The target is an XRE family transcriptional regulator from Oscillospiraceae.

Target sequence: MKKTTQLMEELNGSDDINSFLSNNKDSLDRQDFARYLCELVKKKKMTKIEVIRISQLNQIYGYQIFAGARLPSKDKIIAIALAMKLDIDTVQRLLTLAGEAQLYPKNTRDCILIDAINKGYDVAKLNKVLFENGSQCLK

Starting minibinder: GNPDAEALARDLRDPENRAAFRAAMQEAGIGDSDDSRRFVAASNRFLDTPSDDSFAEFQRYMDRVLRQ

The two are predicted to dock like this:
């Protein structure tokens, strides 16, 4: 993770702002997501290990997310949200920070996801409802 | 032992998993701060010598890196 000083030096040495942003945007996005997610974990008085386990994430993938080395997919964000009992507004912000489309209530699968978040389902219950409605389970 | 540390260590026995994890942790620790260097060292120590202690140390330094 680059320090403010290192980023400032690179920015000042760049002849073109587009080159600087191309070199750094993905890393900055990952750092913003990881920072916000880690703050949420602390507010919920949980640990990273608990979130990874309850969301059923691969441990390596989970630690890459928390380290800011990887952005999660939409379905992984939903699994994290269920594990942490996050409200819908927080989920929508996580999706935006990850560059994913927000949940849209005129989309059938997204309605099921929103309902699961609001009712505090776990992953197994959500997948059962998705399957029963002909929708793709969380991946 | 810590079951979470054992599970991660088991997954990291796969050479592709180890290489991908090492690269990701090095990228996350890019910087010239003591915390960044200690995070990378702690992640490498866990990869080389998995234990409850090296796992806990790795997690502590991850938290420090993200505070910056």

All structures and binding effects here are computed by a model rather than measured.

## Step 1: Q59I

Q59I replaces a polar amide in the binder's fourth helix with a branched hydrophobe. The starting design has no reliable placement on the target, so the glutamine's contacts are unknown. The predicted effect on binding is unfavorable. The variant can't be placed either, leaving no contacts to explain the drop, and the start remains the current lead.

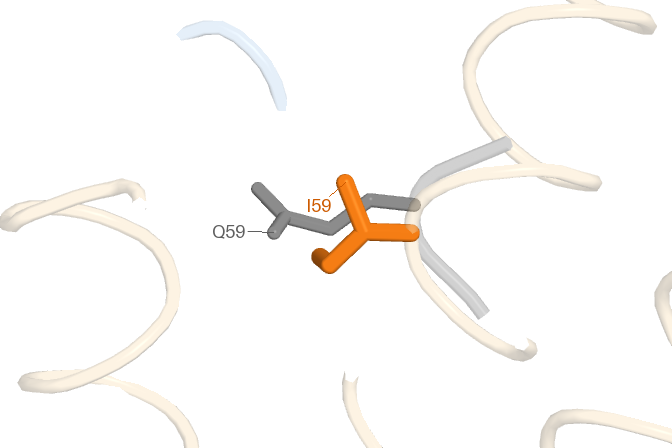
Q59I, with the old binder laid onto the new pose, the old side chain gray and the new one orange; target residues, blue in close-ups, are too distant to appear here. Throughout, dashed lines are the polar contacts of just the one model drawn; the text follows the consensus of the predictions, so the two can differ.

## Step 2: F55R

F55R trades an aromatic ring in binder helix 4, again with no known partners, for a positive charge. With it, the binder likely ranks below the current lead. The pose stays uncertain, so the contacts offer no reason.

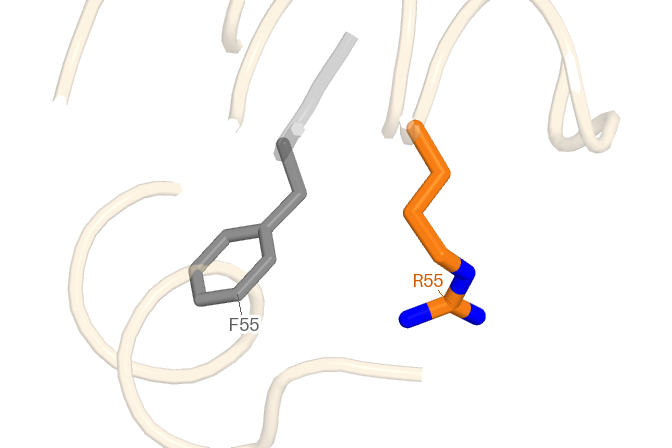
F55R, with the old binder laid onto the new pose and no target residue near enough to draw.

## Step 3: E27L

E27L puts leucine in place of an acid in binder helix 2, whose contacts can't be assigned in the current lead. Given this swap, the model expects diminished binding. Losing a polar group may matter, but there is no dependable pose to check that against.

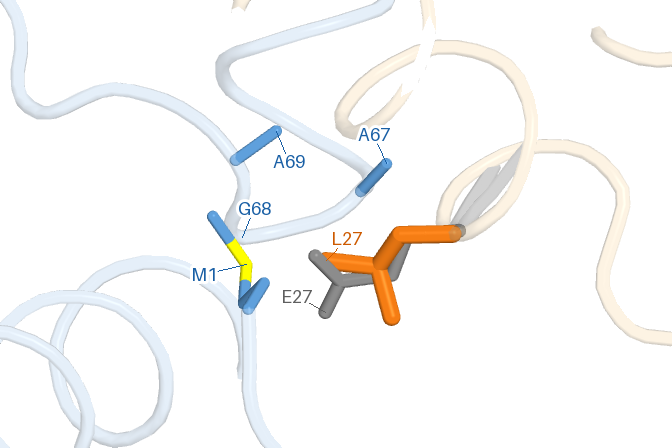
E27L near target M1, A67, G68 and A69, with the old binder laid onto the new pose.

## Step 4: R67I

R67I changes a long, charged residue in the binder's C-terminal loop, its partners also unknown, to a compact hydrophobe. Of the two designs, the better predicted binder is the variant, by a wide margin, and it becomes the current lead.

The complex now has a well-defined pose, with binder I67 resting against target A34, R35 and A67. Two alanines and the aliphatic stem of an arginine plausibly make a good seat for isoleucine, whereas the old arginine may have been repelled by target R35.

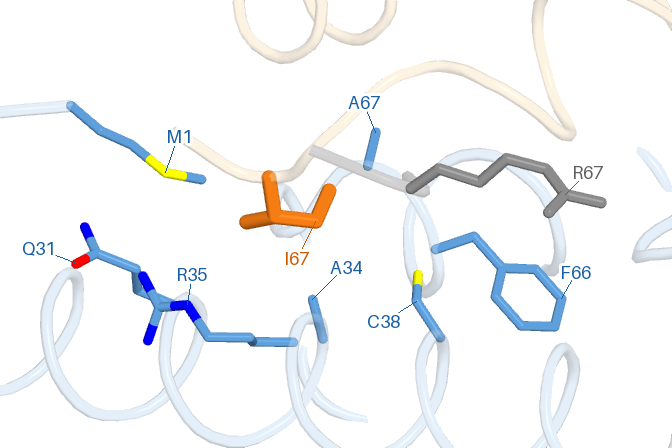
R67I among target Q31, A34, R35, C38 and A67, with the old binder laid onto the new pose.

## Step 5: I30S

I30S puts a small polar residue in a binder loop, where isoleucine only grazes target M1. The variant is predicted to be a much stronger binder, so the current lead now carries R67I+I30S.

Binder S30 sits against target K3, and binder D11 gains a contact with target I60. The isoleucine was probably burying little surface, and serine may let the loop settle more comfortably beside the target's lysine-rich N-terminus.

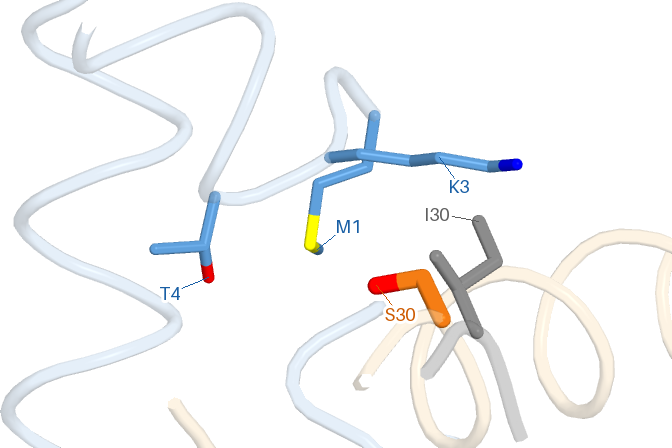
I30S beside target M1, K3 and T4.

## Step 6: A24R

A24R adds length and positive charge in binder helix 2, where alanine lightly brushes target Q64, A67 and A69. With arginine present, the binder's hold is expected to loosen sharply, so A24 stays.

The arginine reaches target Q64 and A69 and hydrogen bonds to the A69 backbone, but it also lands near target R30 and R70. The pose shifts, breaking the hydrogen bonds from binder D4 to target Q59 and binder D11 to target N58, and parting binder F21 from target I60. Repulsion and crowding likely outweigh the local gains.

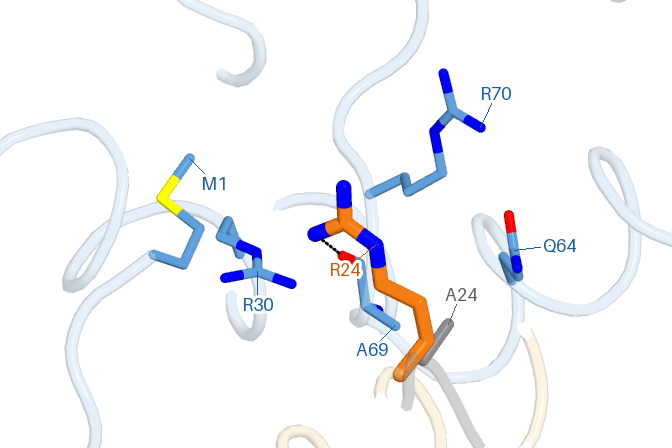
A24R with target M1, R30, Q64, A69 and R70.

## Step 7: A7S

A7S adds a hydroxyl in binder helix 1, at an alanine that just reaches target Q59. The computed call on binding is strongly unfavorable, and the swap is dropped.

Serine does hydrogen bond to target Q59, but the binder D4 backbone loses its bond to that same residue. Binder D11 also loses its bond to target N58, and binder I67 its packing against target R35. The hydroxyl may be competing for a partner that was already well used.

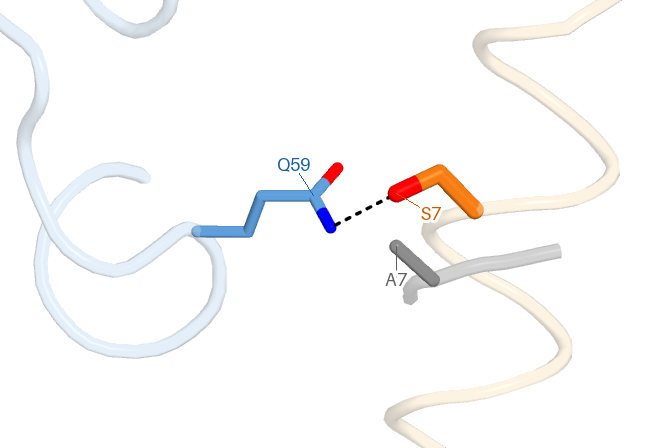
A7S next to target Q59.

## Step 8: Q59K

Q59K puts a charge in helix 4, where the binder's own Q59 lies against target I49 and Y63 and hydrogen bonds to Y63. This variant likely ranks far below the current lead. It no longer docks in any convincing way. My reading is that lysine is a poor stand-in for a neutral amide beside two largely nonpolar side chains.

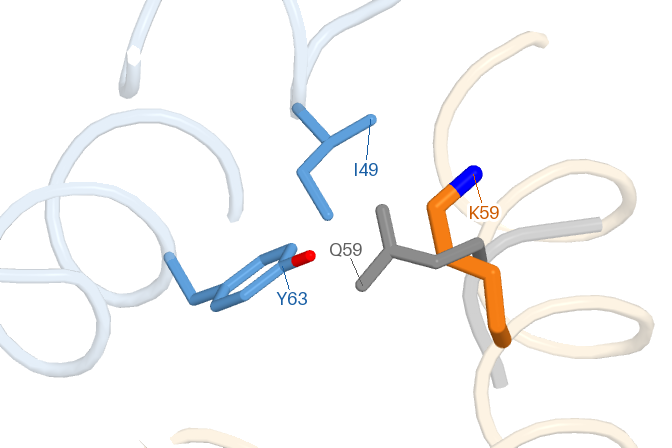
Q59K with target I49 and Y63.

## Step 9: Q59F

Q59F offers the same target pair, I49 and Y63, an aromatic ring in place of the binder's glutamine. The model expects greatly diminished binding, and Q59 is kept.

Again there is no trustworthy pose. Phenylalanine is bulkier and can't reproduce the hydrogen bond to target Y63. Together with lysine, and isoleucine in the starting background, this suggests that the position needs glutamine's particular mix of shape and neutral polarity.

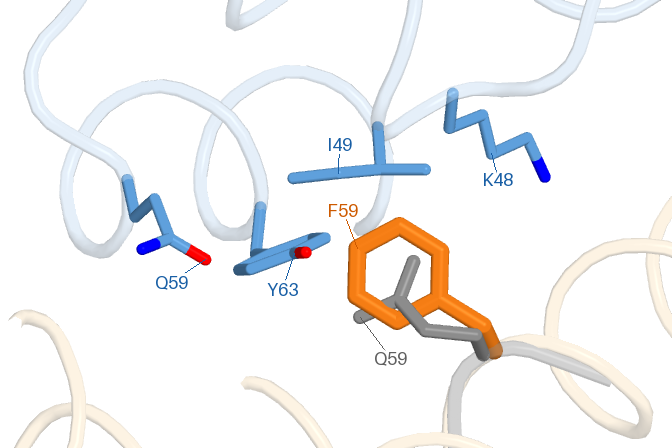
Q59F laid onto the earlier design's pose, with target K48, I49, Q59 and Y63.

## Step 10: L8K

L8K replaces a leucine in binder helix 1 that nestles against target Q59 and Y63. Between this variant and the current lead, the prediction heavily favors the lead. The variant has no settled position on the target. Leucine probably belongs to the nonpolar center of the interface, where taking a lysine out of water would be costly.

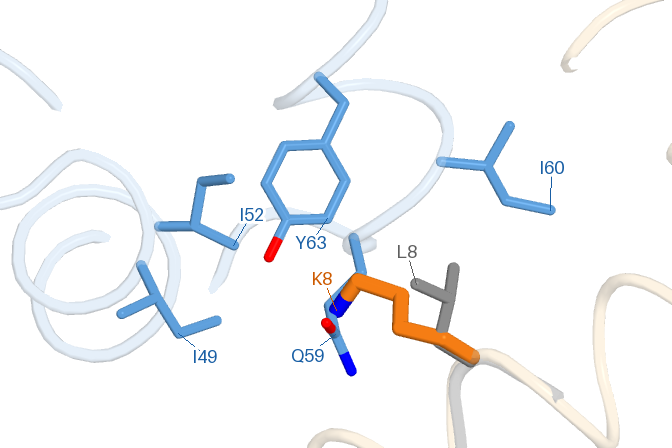
L8K laid onto the earlier design's pose, with target I49, I52, Q59, I60 and Y63.

## Step 11: F21S

F21S removes the ring in binder helix 2 that covers target I60 and Y63. The variant is modelled as a far weaker binder than the current lead, and its placement becomes unreliable. Serine is presumably too small and polar to cover those two side chains.

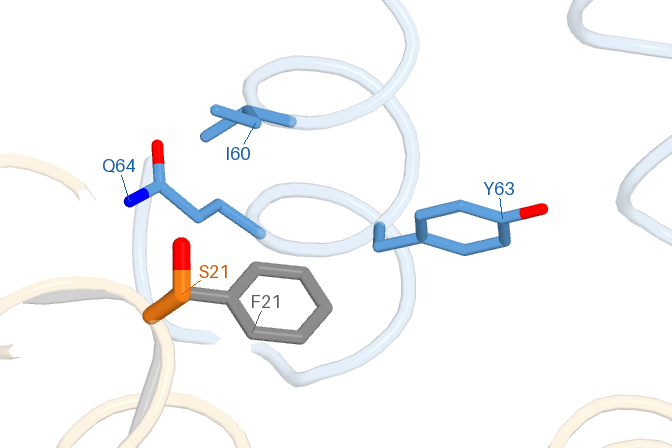
F21S laid onto the earlier design's pose, with target I60, Y63 and Q64.

## Step 12: P3E

P3E changes a proline at the start of binder helix 1 that has no consistent contact with the target. With glutamate there, the predicted hold loosens considerably, so P3 stays.

The glutamate finds no steady partner either, yet the pose moves. The binder L8 backbone gains a hydrogen bond to target Q59, and binder A24 and M25 meet target Q64. Meanwhile, binder D4 and D11 lose their hydrogen bonds to target Q59 and N58, and binder M25 leaves target Y63. Direct contacts don't explain the shift, though proline may help set the shape of the helix's first turn.

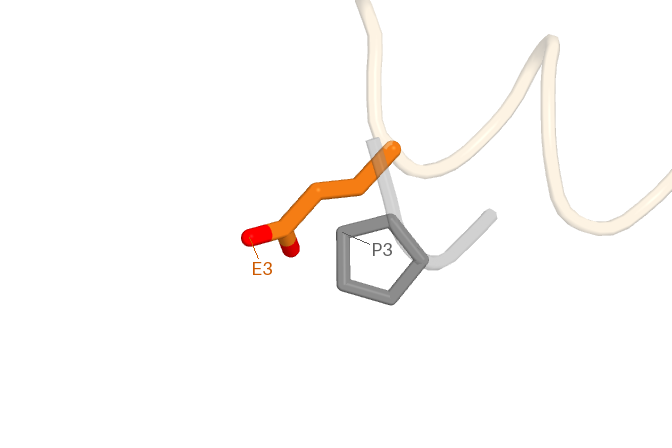
P3E, with no target residue close enough to show.

## Step 13: F21H

F21H puts a smaller, more polar ring where the binder's phenylalanine meets target I60 and Y63. The predicted effect on binding is very unfavorable, and the current lead stands. As with serine, no clear pose emerges. Aromatic character alone seems insufficient, so this patch probably needs the size and hydrophobicity of phenylalanine.

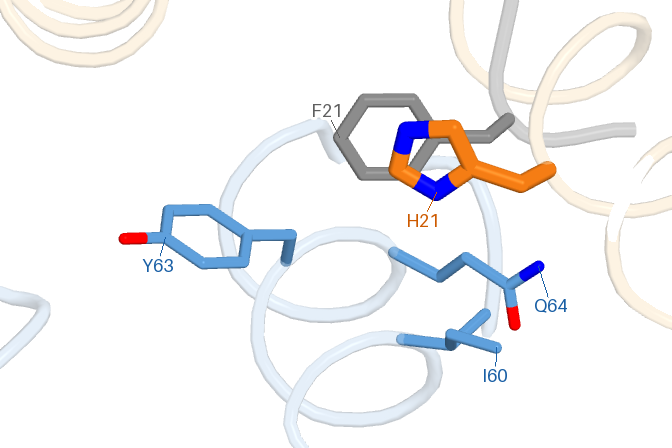
F21H with target I60, Y63 and Q64.

## Step 14: V65L

V65L lengthens a side chain in the binder's C-terminal loop that only skims target K48. With leucine, the binder likely ranks well below the current lead.

Binder L65 contacts target M1 in a shifted pose. The other changes match step 12: new contacts for binder L8, A24 and M25, but loss of the D4 and D11 hydrogen bonds and of M25's contact with target Y63. Seeing the same trade twice suggests that it is a poor one, though why leucine triggers it is unclear.

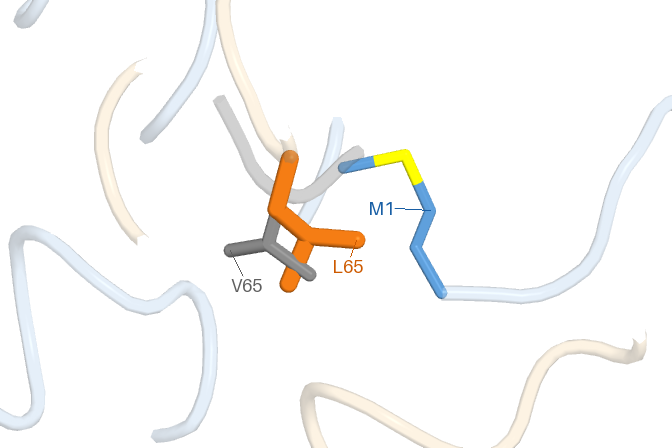
V65L near target M1, with the old binder laid onto the new pose.

## Step 15: D4Y

D4Y replaces an aspartate in binder helix 1 that forms a salt bridge with target R53 and, through its backbone, a hydrogen bond to target Q59. Given tyrosine, the model expects much poorer binding, so the swap is left out. The variant can't be docked with confidence. The lost charge pair is a likely cause, though the ring's bulk could contribute.

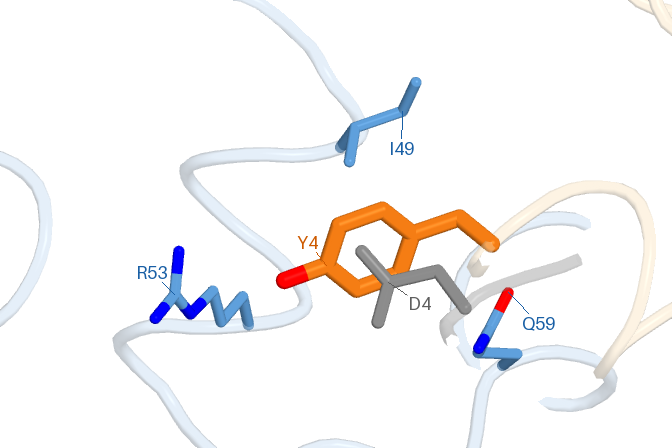
D4Y with target I49, R53 and Q59.

## Step 16: D4L

D4L puts a smaller hydrophobe at that same binder position, the partner of target R53 and Q59. Of the two designs, the current lead is by far the better predicted binder. The variant's pose is again unresolved. Leucine and tyrosine differ in shape but both lack the negative charge, which points toward the salt bridge as the important feature.

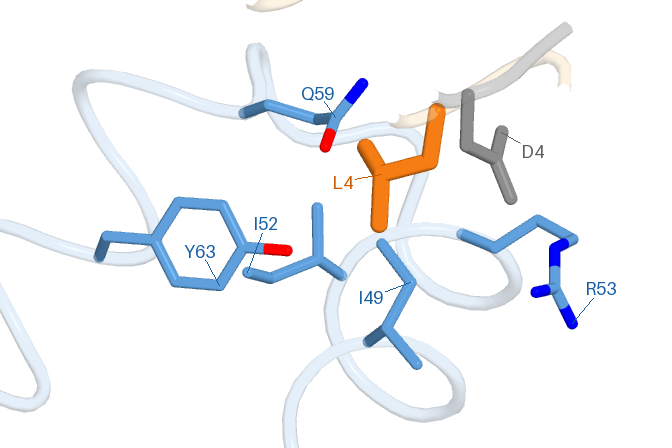
D4L laid onto the earlier design's pose, with target I49, I52, R53, Q59 and Y63.

## Step 17: I67L

I67L moves a single branch point in the binder's C-terminal loop. In the current lead, I67 fits against target Q31, A34, R35 and A67, and its backbone hydrogen bonds to R35. The variant is computed to be a much weaker binder, and isoleucine stays.

Leucine makes only glancing contact with target R35, E39 and K42. Binder D63 gains a salt bridge with target K48 but comes off target T47, binder M62 loses its backbone bond to K48, and binder M25 leaves target Y63. Since the two residues are similarly hydrophobic, the site seems to select for isoleucine's beta-branched shape.

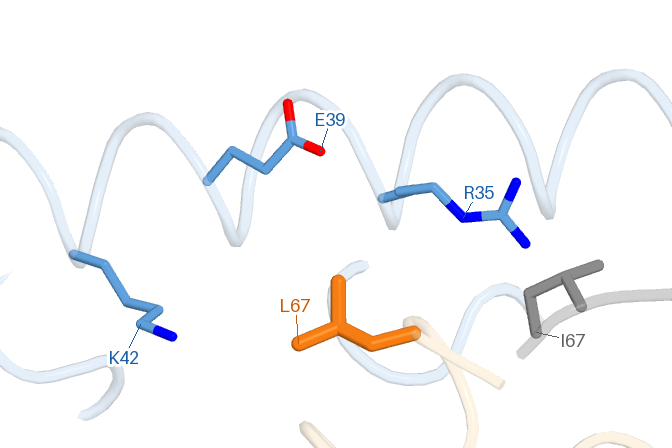
I67L near target R35, E39 and K42, with the old binder laid onto the new pose.

## Step 18: M25R

M25R introduces a charge in binder helix 2, where methionine leans on target Y63. With arginine in place, the modelled hold slackens greatly, so M25 is kept.

Binder R25 has no lasting target contact. Binder A24 gains one with target Q64, while binder D11 loses its packing against target I60. Arginine probably turns toward solvent, giving up the cover that methionine provides for the tyrosine.

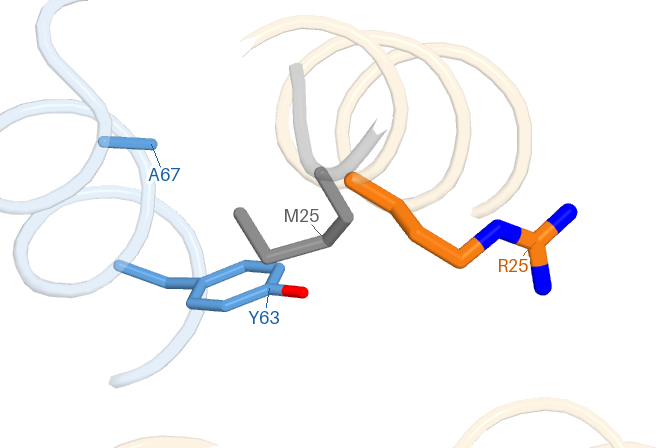
M25R with target Y63 and A67.

## Step 19: D63W

D63W puts a large ring in binder helix 4, where aspartate touches target T47 and hydrogen bonds to the backbone of target K48. The computed call is strongly unfavorable, leaving the current lead unchanged. No reliable pose remains. A short carboxylate is well suited to accepting a bond from a backbone NH near the start of a helix, and tryptophan likely both removes that bond and crowds the site.

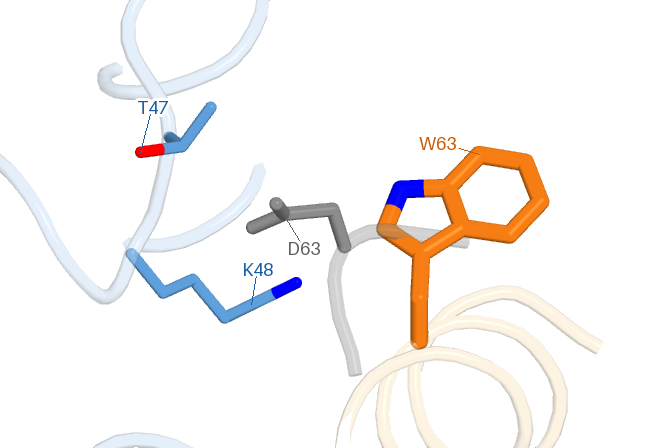
D63W beside target T47 and K48.

## What this target wants from a binder

The best design overall is R67I+I30S, predicted to bind far better than the start and with a confidently modelled interface.

Final sequence: GNPDAEALARDLRDPENRAAFRAAMQEAGSGDSDDSRRFVAASNRFLDTPSDDSFAEFQRYMDRVLIQ

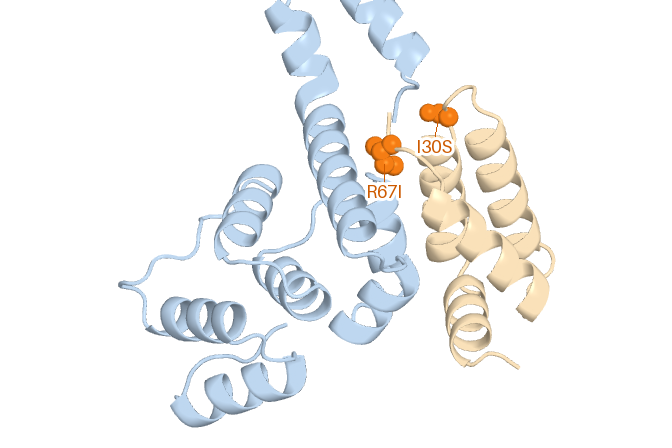
The whole final complex, with the target pale blue, the binder pale orange and the changed side chains, S30 and I67, as orange spheres.

The predictions favor a hydrophobic cover over target I60 and Y63. Binder L8, F21, M25, F58 and M62 surround Y63, while binder L12, N17 and F21 meet I60. Polar or charged replacements at 8, 21 and 25 all fare badly; the other positions are untested. Beside this patch, binder position 59 does best as glutamine, which both touches and hydrogen bonds to target Y63.

Around that center, the predictions favor short acids: binder D4 paired with target R53, and binder D63 bonded to the target K48 backbone. The hydrogen bonds from binder D4 to target Q59 and binder D11 to target N58 also look worth protecting, since several low-ranking variants lose both. In the binder's loops, the preference is for isoleucine at 67, against target A34, R35 and A67, and a small polar serine at 30, beside target K3.

The predictions argue against positive charge near target R30, R35 and R70, and against replacing the anchoring acids with hydrophobes. They also advise caution with swaps that look harmless, such as I67L, V65L, A7S and P3E, because each comes with lost contacts elsewhere in the interface.